Notes on an Antibody Fv Against a Bacterial Nucleotidyltransferase Family Protein

The target is a nucleotidyltransferase family protein from bacteria; the sequence used may be only one domain of it.

Target sequence: MKKDIDQILKTLQNLIPTLKEKYEISSIEVFRSYVNNLQKKNSDLDLLVTFKRTPGLLKYIKLENFLSDSLGIKVDLVMKNSIKPRFRESILSNTIPV

Starting antibody, heavy and light variable domains, each numbered sequentially from its first residue: VH: EVQLQESGPSLVKPSQTLSLTCSVTGDSVTDNRWSWIRKFPGNKLEYMGYIDEIGYTYYHPSLKSRISITRDTSKNQYYLQLNSVTTEDTATYYCASQLEAVWGAGTTVTVSS VL: DIVLTQSPATLSVTPGDSVSLSCRASQSIDNLLHWYQQKSHESPRLLIKYASIRESGIPSRFSGSGSGTDFTLSINSVETEDFGMYFCQQLYNGRRTFGGGTKLEIK

A model of the two together, with the target as the first chain:
């Protein structure tokens, strides 16, 4: 099932309490490429995240899998602070905060 | 519960710099996107800009030459600086959290000679 | 610039009426529109996110709809505490413009 942005945002909004409490997320954003139907078929959902404390690798993978399962779409989870400075404006202008 | 409170002068003379502080409680200033918004006489709202979790700033193009938004993590505060003010900068200034879900009470600034 | 046009400018109603407030964008903004309420002497309050998602704590009588250029905030059975200003805001580009507002007032 191809999910539209409204369904993704509603699901993410409902997950926010769990994400903040269990996974210590500060913020989560959706890459705008999911706003239209121009992404590749089988495209991952790219989510941009910040944490209160950076998790270890296992917890990070568990979070990515939890989001994929909850949304029914393969999630590619990207930490916001890993974006190289020269790409920040172009990337951050193409995200939707939840 | 996140709470925001603006502070600063209520009167500023033309050509001076307006400096406002937003004190944040209930959240860290590095864990959200923090905005400045102003309301002119006549109920017109203008989004001024924001500072985000990683220190990235966005400024409204009409203000870009005059505006600066900064933060101090040790005080859990963020700031608005608006240079070269005129009487047209008279407004109520608000700080607000991500997606403007929580707003401060606002502080009225009059620019007058 | 993306211009948001709110109509009507003023809407006079009796408590209990159901109303719809319009916000129209000068170009498509997908669903990237928020609705705010501002009562007299209060700070603005976010009501609806992304055209249709009610903010936590907002009464169910408020709902939003629309996509592209035409957006509607609906209030089912207006209560006395609902009178005040209503603003839409677009988040499609970094300018984050607001509409001019609709005043909901008692008839």
């Amino acid at each position: 099932m191809k999910k539209d942005i409204d369904q993704i945002l509603k699901t993410l909004q409902n997950l926010i309490p769990t994400l903040k409490e269990k996974y210590e997320i500060s913020s989560i954003e959706v890459f705008r490429s999911y706003v239209n139907n121009l992404q590749k078929k089988n495209s991952d959902l790219d989510l941009l995240v910040t944490f209160k404390r950076t998790p270890g690798l296992l917890k990070y993978i568990k979070l990515e899998n939890f989001l994929s399962d909850s949304l029914g779409i393969k999630v590619d989870l990207v930490m916001k602070n890993s974006i190289k400075p020269r790409f920040r404006e172009s990337i951050l202008s193409n995200t939707i905060p939840v | 519960e996140v709470q925001l409170q603006e502070s600063g002068p209520s009167l500023v003379k033309p050509s001076q710099t307006l400096s406002l502080t937003c004190s944040v409680t209930g959240d860290s200033v590095t864990d959200n996107r923090w905005s400045w918004i102003r309301k002119f006489p006549g109920n017109k709202l203008e989004y001024m800009g924001y500072i985000d979790e990683i220190g990235y700033t966005y400024y409204h193009p009409s203000l870009k030459s005059r505006i600066s938004i900064t933060r101090d993590t040790s005080k859990n505060q963020y700031y608005l600086q608006l240079n070269s003010v005129t009487t047209e900068d008279t407004a109520t200034y608000y700080c607000a959290s991500q997606l403007e879900a929580v707003w401060g009470a606002g502080t009225t600034v009059t620019v007058s000679s | 610039d993306i211009v948001l046009t709110q109509s009507p400018a003023t809407l006079s109603v009796t408590p209990g009426d159901s109303v719809s407030l319009s916000c129209r964008a000068s170009q498509s903004i997908d669903n990237l529109l928020h609705w705010y309420q501002q009562k007299s002497h209060e700070s603005p309050r976010l009501l609806i996110k992304y055209a249709s998602i009610r903010e936590s704590g907002i009464p169910s009588r408020f709902s939003g709809s629309g996509s592209g250029t035409d957006f509607t905030l609906s209030i089912n059975s207006v209560e006395t505490e609902d009178f005040g200003m209503y603003f839409c805001q677009q988040l499609y580009n970094g300018r984050r413009t607001f509409g001019g507002g609709t005043k909901l007032e008692i008839k």

Structures and outcomes alike are computed: the effects described here are what a structure prediction model leads us to expect, and real binding may differ.

The first step is a single substitution in the second heavy-chain loop, CDR-H2: heavy Ile54Met. In its presence, binding to the target is predicted to be diminished. In the starting design, Ile54 packs against target residues Lys80, Asn81 and Arg88. The model cannot place the methionine variant reliably, so its new contacts are unknown. Methionine is also hydrophobic, but longer and more flexible, and perhaps it fills this spot less well than the compact, branched isoleucine. The starting design remains the working design.

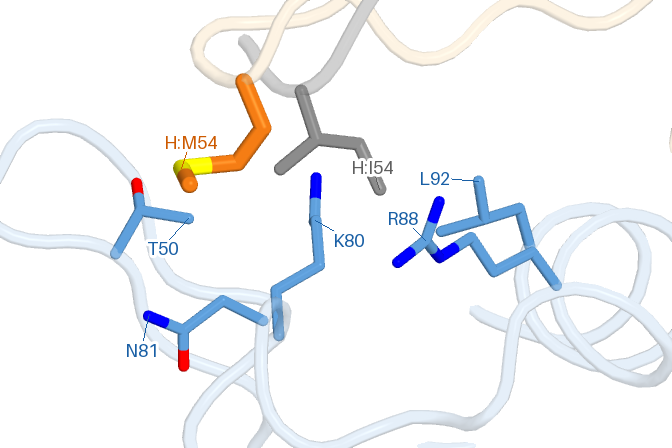
Close-up of heavy Ile54Met, old side chain gray, new one orange, with target residues Thr50, Lys80, Asn81, Arg88 and Leu92 in blue. Each close-up shows one of several predicted models, with close polar atoms joined by dashes; some don't hold up in repeat predictions, and the text doesn't count them.

The next step combines three substitutions: heavy Ile54Asp, heavy Leu99Ile and light Lys49Leu. With all three, the predicted affinity of the binder for the target falls a long way. Before the change, heavy Ile54 makes the packing contacts just described, heavy Leu99 in CDR-H3 packs on target Pro97, and light Lys49, a framework residue, lies only at the edge of Gln13 and Val98. Again the variant has no trustworthy placement. An aspartate near Lys80 and Arg88 might look attractive on charge alone, so the result is a useful caution, but the loss cannot be divided among the three. The working design is unchanged.

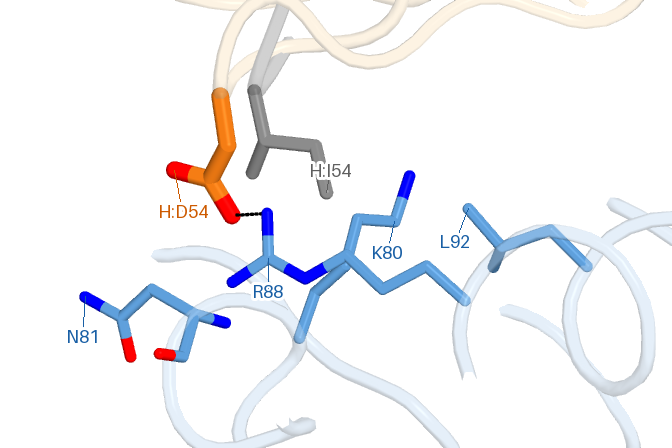
Close-up of heavy Ile54Asp with target residues Lys80, Asn81, Arg88 and Leu92.

Now heavy Leu99 is changed alone, to a large aromatic: heavy Leu99Tyr. My guess, following the prediction, is that this substitution weakens binding severely. Leucine packs on target Pro97 in the working design, while the tyrosine variant cannot be positioned with confidence. Tyrosine is bulkier and carries a polar hydroxyl, so it may not fit where leucine does. The substitution is not kept.

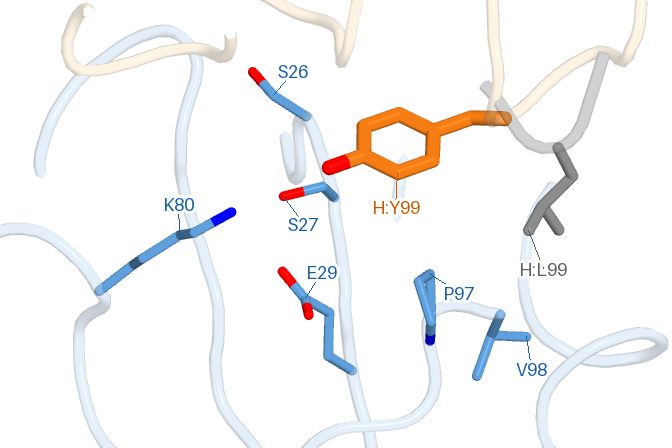
Close-up of heavy Leu99Tyr, the variant laid onto the earlier design's pose, with target residues Ser26, Ser27, Glu29, Lys80, Pro97 and Val98.

We move to the light chain, to CDR-L2, with light Ile53Asn. For this variant, the predicted binding affinity holds about steady. Isoleucine packs on target Leu9 and Lys10; asparagine gives that up and forms a hydrogen bond to target Gln13 instead. The likely reading is a trade, one hydrophobic contact for one polar contact. With no clear gain, the working design keeps Ile53.

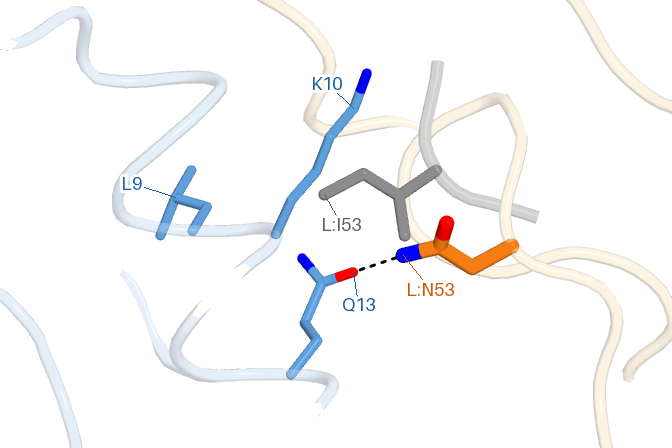
Close-up of light Ile53Asn with target residues Leu9, Lys10 and Gln13.

Back in CDR-H2, the step is heavy Asp52Leu. This substitution in the binder: by prediction, a far poorer binder than the working design. Asp52 forms a salt bridge with target Lys80. Leucine has no charge and cannot form one, which probably accounts for much of the loss, though the variant's own pose is too uncertain to inspect. Asp52 stays.

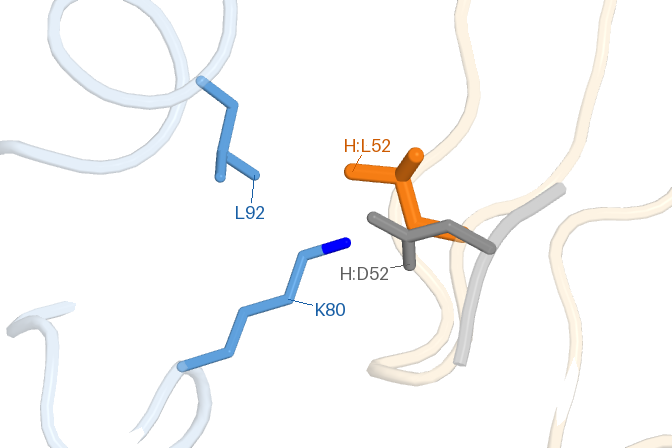
Close-up of heavy Asp52Leu, the variant laid onto the earlier design's pose, with target residues Lys80 and Leu92.

The following step is light Gly94Ser, in CDR-L3. In the presence of this serine, predicted binding to the target appears greatly enhanced. Yet neither the glycine nor the serine holds a lasting contact with the target, so the contacts do not explain the gain. Ser94 is carried forward in the working design.

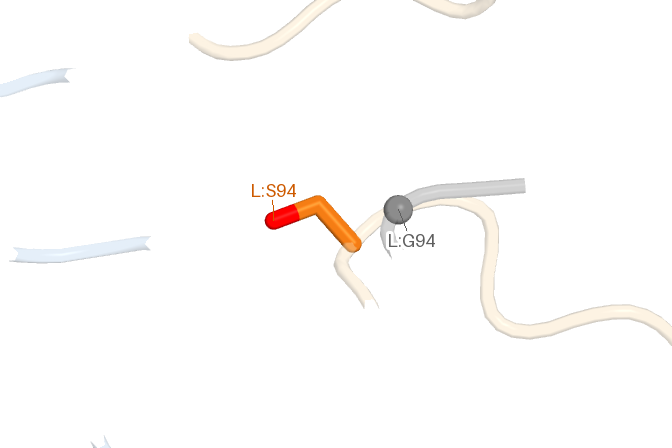
Close-up of light Gly94Ser; no target residue is close enough to be drawn.

Three substitutions come together next: heavy Asp31Trp, heavy Ile54Gln and light Arg96Met. With them, the predicted affinity for the target falls steeply. Asp31, in CDR-H1, hydrogen-bonds to target Ser26 and packs on Ser26 and Lys52; Ile54 packs on Lys80, Asn81 and Arg88; light Arg96 only grazes Pro97. The variant's pose is unreliable. Losing a negative charge beside Lys52 may contribute, but the trio cannot be untangled. None is kept.

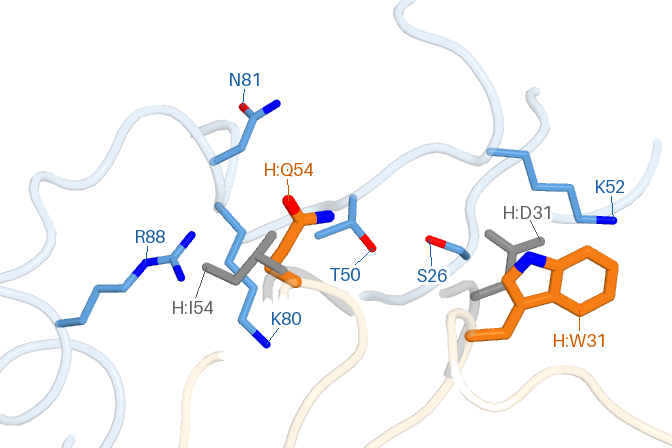
Close-up of heavy Asp31Trp and heavy Ile54Gln with target residues Ser26, Thr50, Lys52, Lys80, Asn81 and Arg88.

Another trio follows: heavy Leu99Ile, light Lys49Leu and light Tyr92Leu. My guess, again from the prediction, is that the combination weakens binding. Here the new contacts can be read. Heavy Leu99 packs on target Pro97 and Val98, whereas Ile99 packs on Ser27. Light Lys49 loses its hydrogen bond to Gln13, as expected when an uncharged, nonpolar side chain replaces lysine. Light Tyr92, in CDR-L3, makes a hydrogen bond to Arg32 through its own backbone; with leucine there, only a marginal contact remains. Which loss matters most is open, and the working design stands.

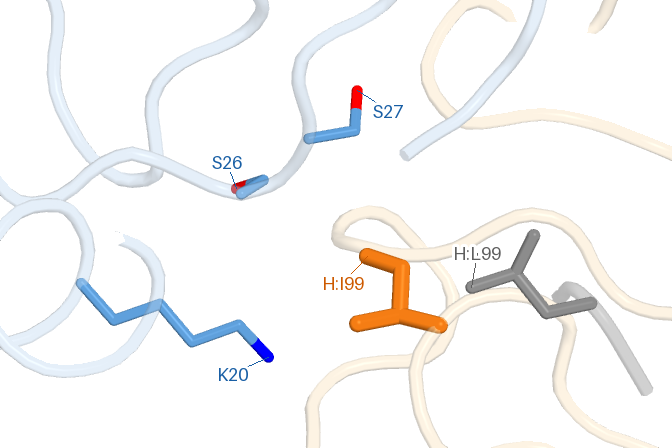
Close-up of heavy Leu99Ile, the old binder laid onto the new pose, with target residues Lys20, Ser26 and Ser27.

Heavy position 52 returns with a small polar residue: heavy Asp52Ser. For this variant, the predicted binding affinity declines sharply. Serine is polar but uncharged, so the salt bridge of Asp52 with target Lys80 is unavailable to it. Taken with the leucine variant, this suggests that the negative charge is what counts, although this pose too is uncertain. Asp52 is retained.

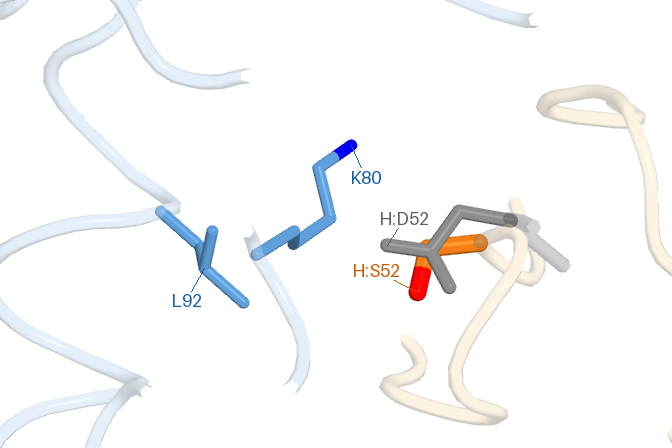
Close-up of heavy Asp52Ser with target residues Lys80 and Leu92.

In CDR-L1, the step is light Asp30Phe. This substitution in the binder: by prediction, a better binder than the working design. Asp30 has only a fringe contact with target Asn36, while Phe30 packs on Ile5, Leu9 and Val35. A large hydrophobic ring plausibly suits these greasy neighbors better than a charged acid. Elsewhere, heavy Tyr56 gains a hydrogen bond to Glu89 and light Asn31 one to Gln13, while some heavy-chain packing is lost, including that of Leu99 on Val98. Phe30 joins Ser94 in the working design.

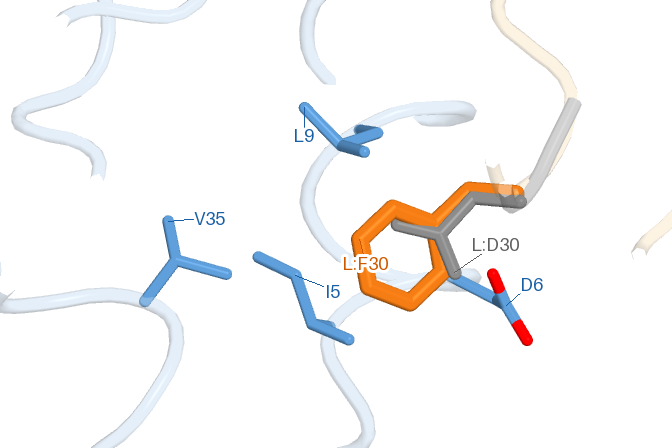
Close-up of light Asp30Phe, the old binder laid onto the new pose, with target residues Ile5, Asp6, Leu9 and Val35.

Two positions along the same loop comes light Leu32Val. In its presence, predicted binding to the target appears about unaffected. Leucine packs on target Leu9 and Ile96; the smaller valine keeps only Ile96. Light Tyr50 gains a hydrogen bond to the backbone of Pro97, while Phe30 loses its packing on Leu9, so gains and losses may roughly cancel. Leu32 stays.

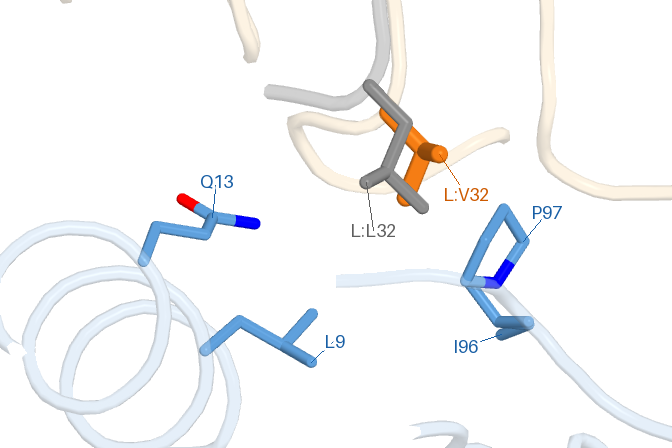
Close-up of light Leu32Val with target residues Leu9, Gln13, Ile96 and Pro97.

Next is light Leu91Val, in CDR-L3. With it, the predicted affinity stays about where it was. Leucine makes only faint contact with target Ile96 and Pro97, and valine only faint contact with Ile96. A modest trim between two hydrophobic residues seems to matter little here. The working design is unchanged.

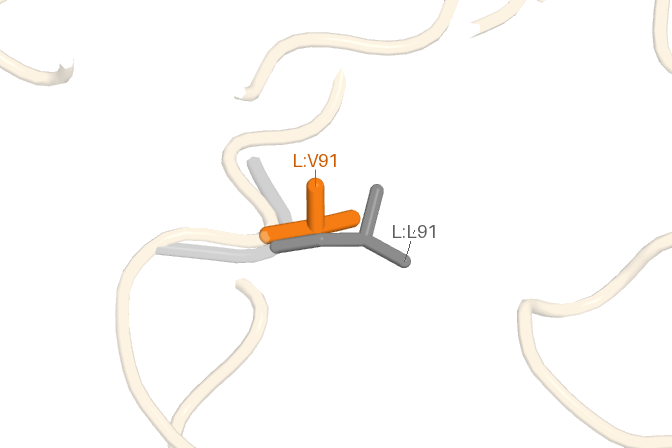
Close-up of light Leu91Val; no target residue is close enough to be drawn.

In CDR-H1 the step is heavy Arg33Asn. My guess, in line with the prediction, is that this leaves binding about unchanged. That may surprise us, since Arg33 forms a salt bridge with target Glu29. But it also sits close to Lys80, which has the same charge, and asparagine removes the attraction and the repulsion together. Perhaps the two nearly balance. Arg33 is kept.

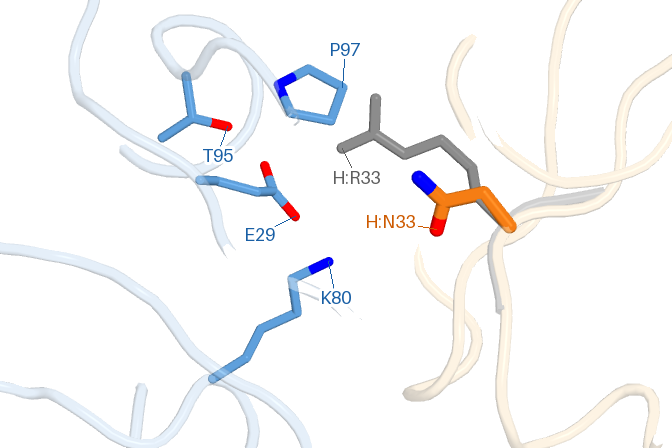
Close-up of heavy Arg33Asn with target residues Glu29, Lys80, Thr95 and Pro97.

Three light-chain substitutions now arrive at once: Asn31Val, Leu32Ile and Tyr92Trp. For this variant, the predicted binding affinity improves. Val31 gives up the hydrogen bond of Asn31 to target Gln13 and touches Ile5, Asp6 and Leu9 only lightly. Ile32 packs on Ile96 but no longer on Leu9. Trp92 extends the packing of Tyr92 on Arg32 to Val35, Asn36 and Ile96. The larger aromatic surface is a plausible contributor, but no variant isolates it. All three are carried forward.

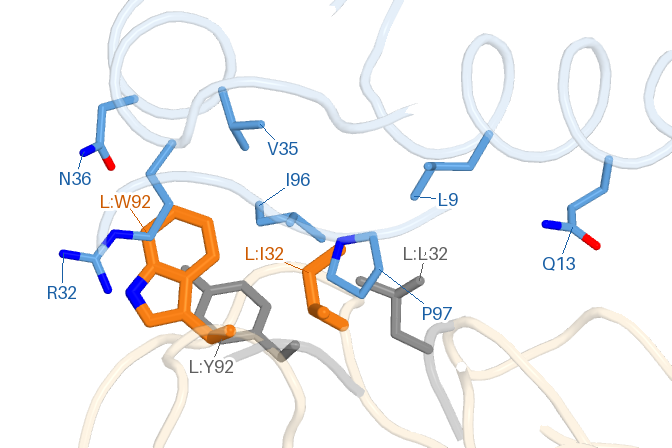
Close-up of light Tyr92Trp and light Leu32Ile with target residues Leu9, Gln13, Arg32, Val35, Asn36, Ile96 and Pro97.

The step after that is light Ser52Gly, in CDR-L2. This substitution in the binder: by prediction, about on par with the working design. Ser52 makes only slight contact with target Asp6 and Lys10, and glycine makes none that lasts, so there was little to lose. Ser52 remains.

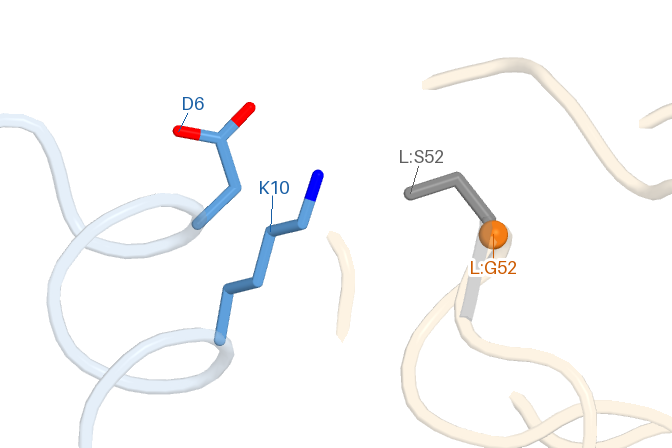
Close-up of light Ser52Gly with target residues Asp6 and Lys10.

The overall best is therefore the working design with light Gly94Ser, Asp30Phe, Asn31Val, Leu32Ile and Tyr92Trp, predicted to bind far better than the starting antibody.

Final sequence: VH: EVQLQESGPSLVKPSQTLSLTCSVTGDSVTDNRWSWIRKFPGNKLEYMGYIDEIGYTYYHPSLKSRISITRDTSKNQYYLQLNSVTTEDTATYYCASQLEAVWGAGTTVTVSS VL: DIVLTQSPATLSVTPGDSVSLSCRASQSIFVILHWYQQKSHESPRLLIKYASIRESGIPSRFSGSGSGTDFTLSINSVETEDFGMYFCQQLWNSRRTFGGGTKLEIK

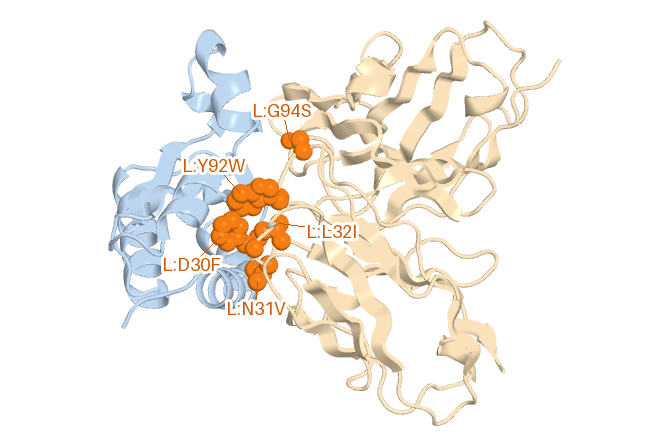
The whole final complex, target pale blue and binder pale orange, with the side chains that differ from the start as orange spheres.

What does this target want from a binder? On the heavy chain, the predictions favor an acid at position 52, facing target Lys80; neither a hydrophobic nor a small polar replacement is tolerated. They favor isoleucine at 54, where methionine alone does worse and the aspartate and glutamine variants fail in company, and leucine at 99, where tyrosine alone does much worse. Asp31 is best left in place, though its only test was in a group. Arg33 looks replaceable despite its salt bridge. Glu53 and Tyr56 also make contacts with the target but were never varied.

On the light chain, the predictions favor a large hydrophobic ring at position 30, near Ile5, Leu9 and Val35, and probably a broad aromatic at 92. Positions 32, 52, 53 and 91 accept the modest changes tried alone. Serine at 94 helps for reasons the contacts do not show. What to avoid is removing the charge at heavy 52, disturbing the hydrophobic fit at heavy 54 and 99, or assuming that an added charge near a lysine must help.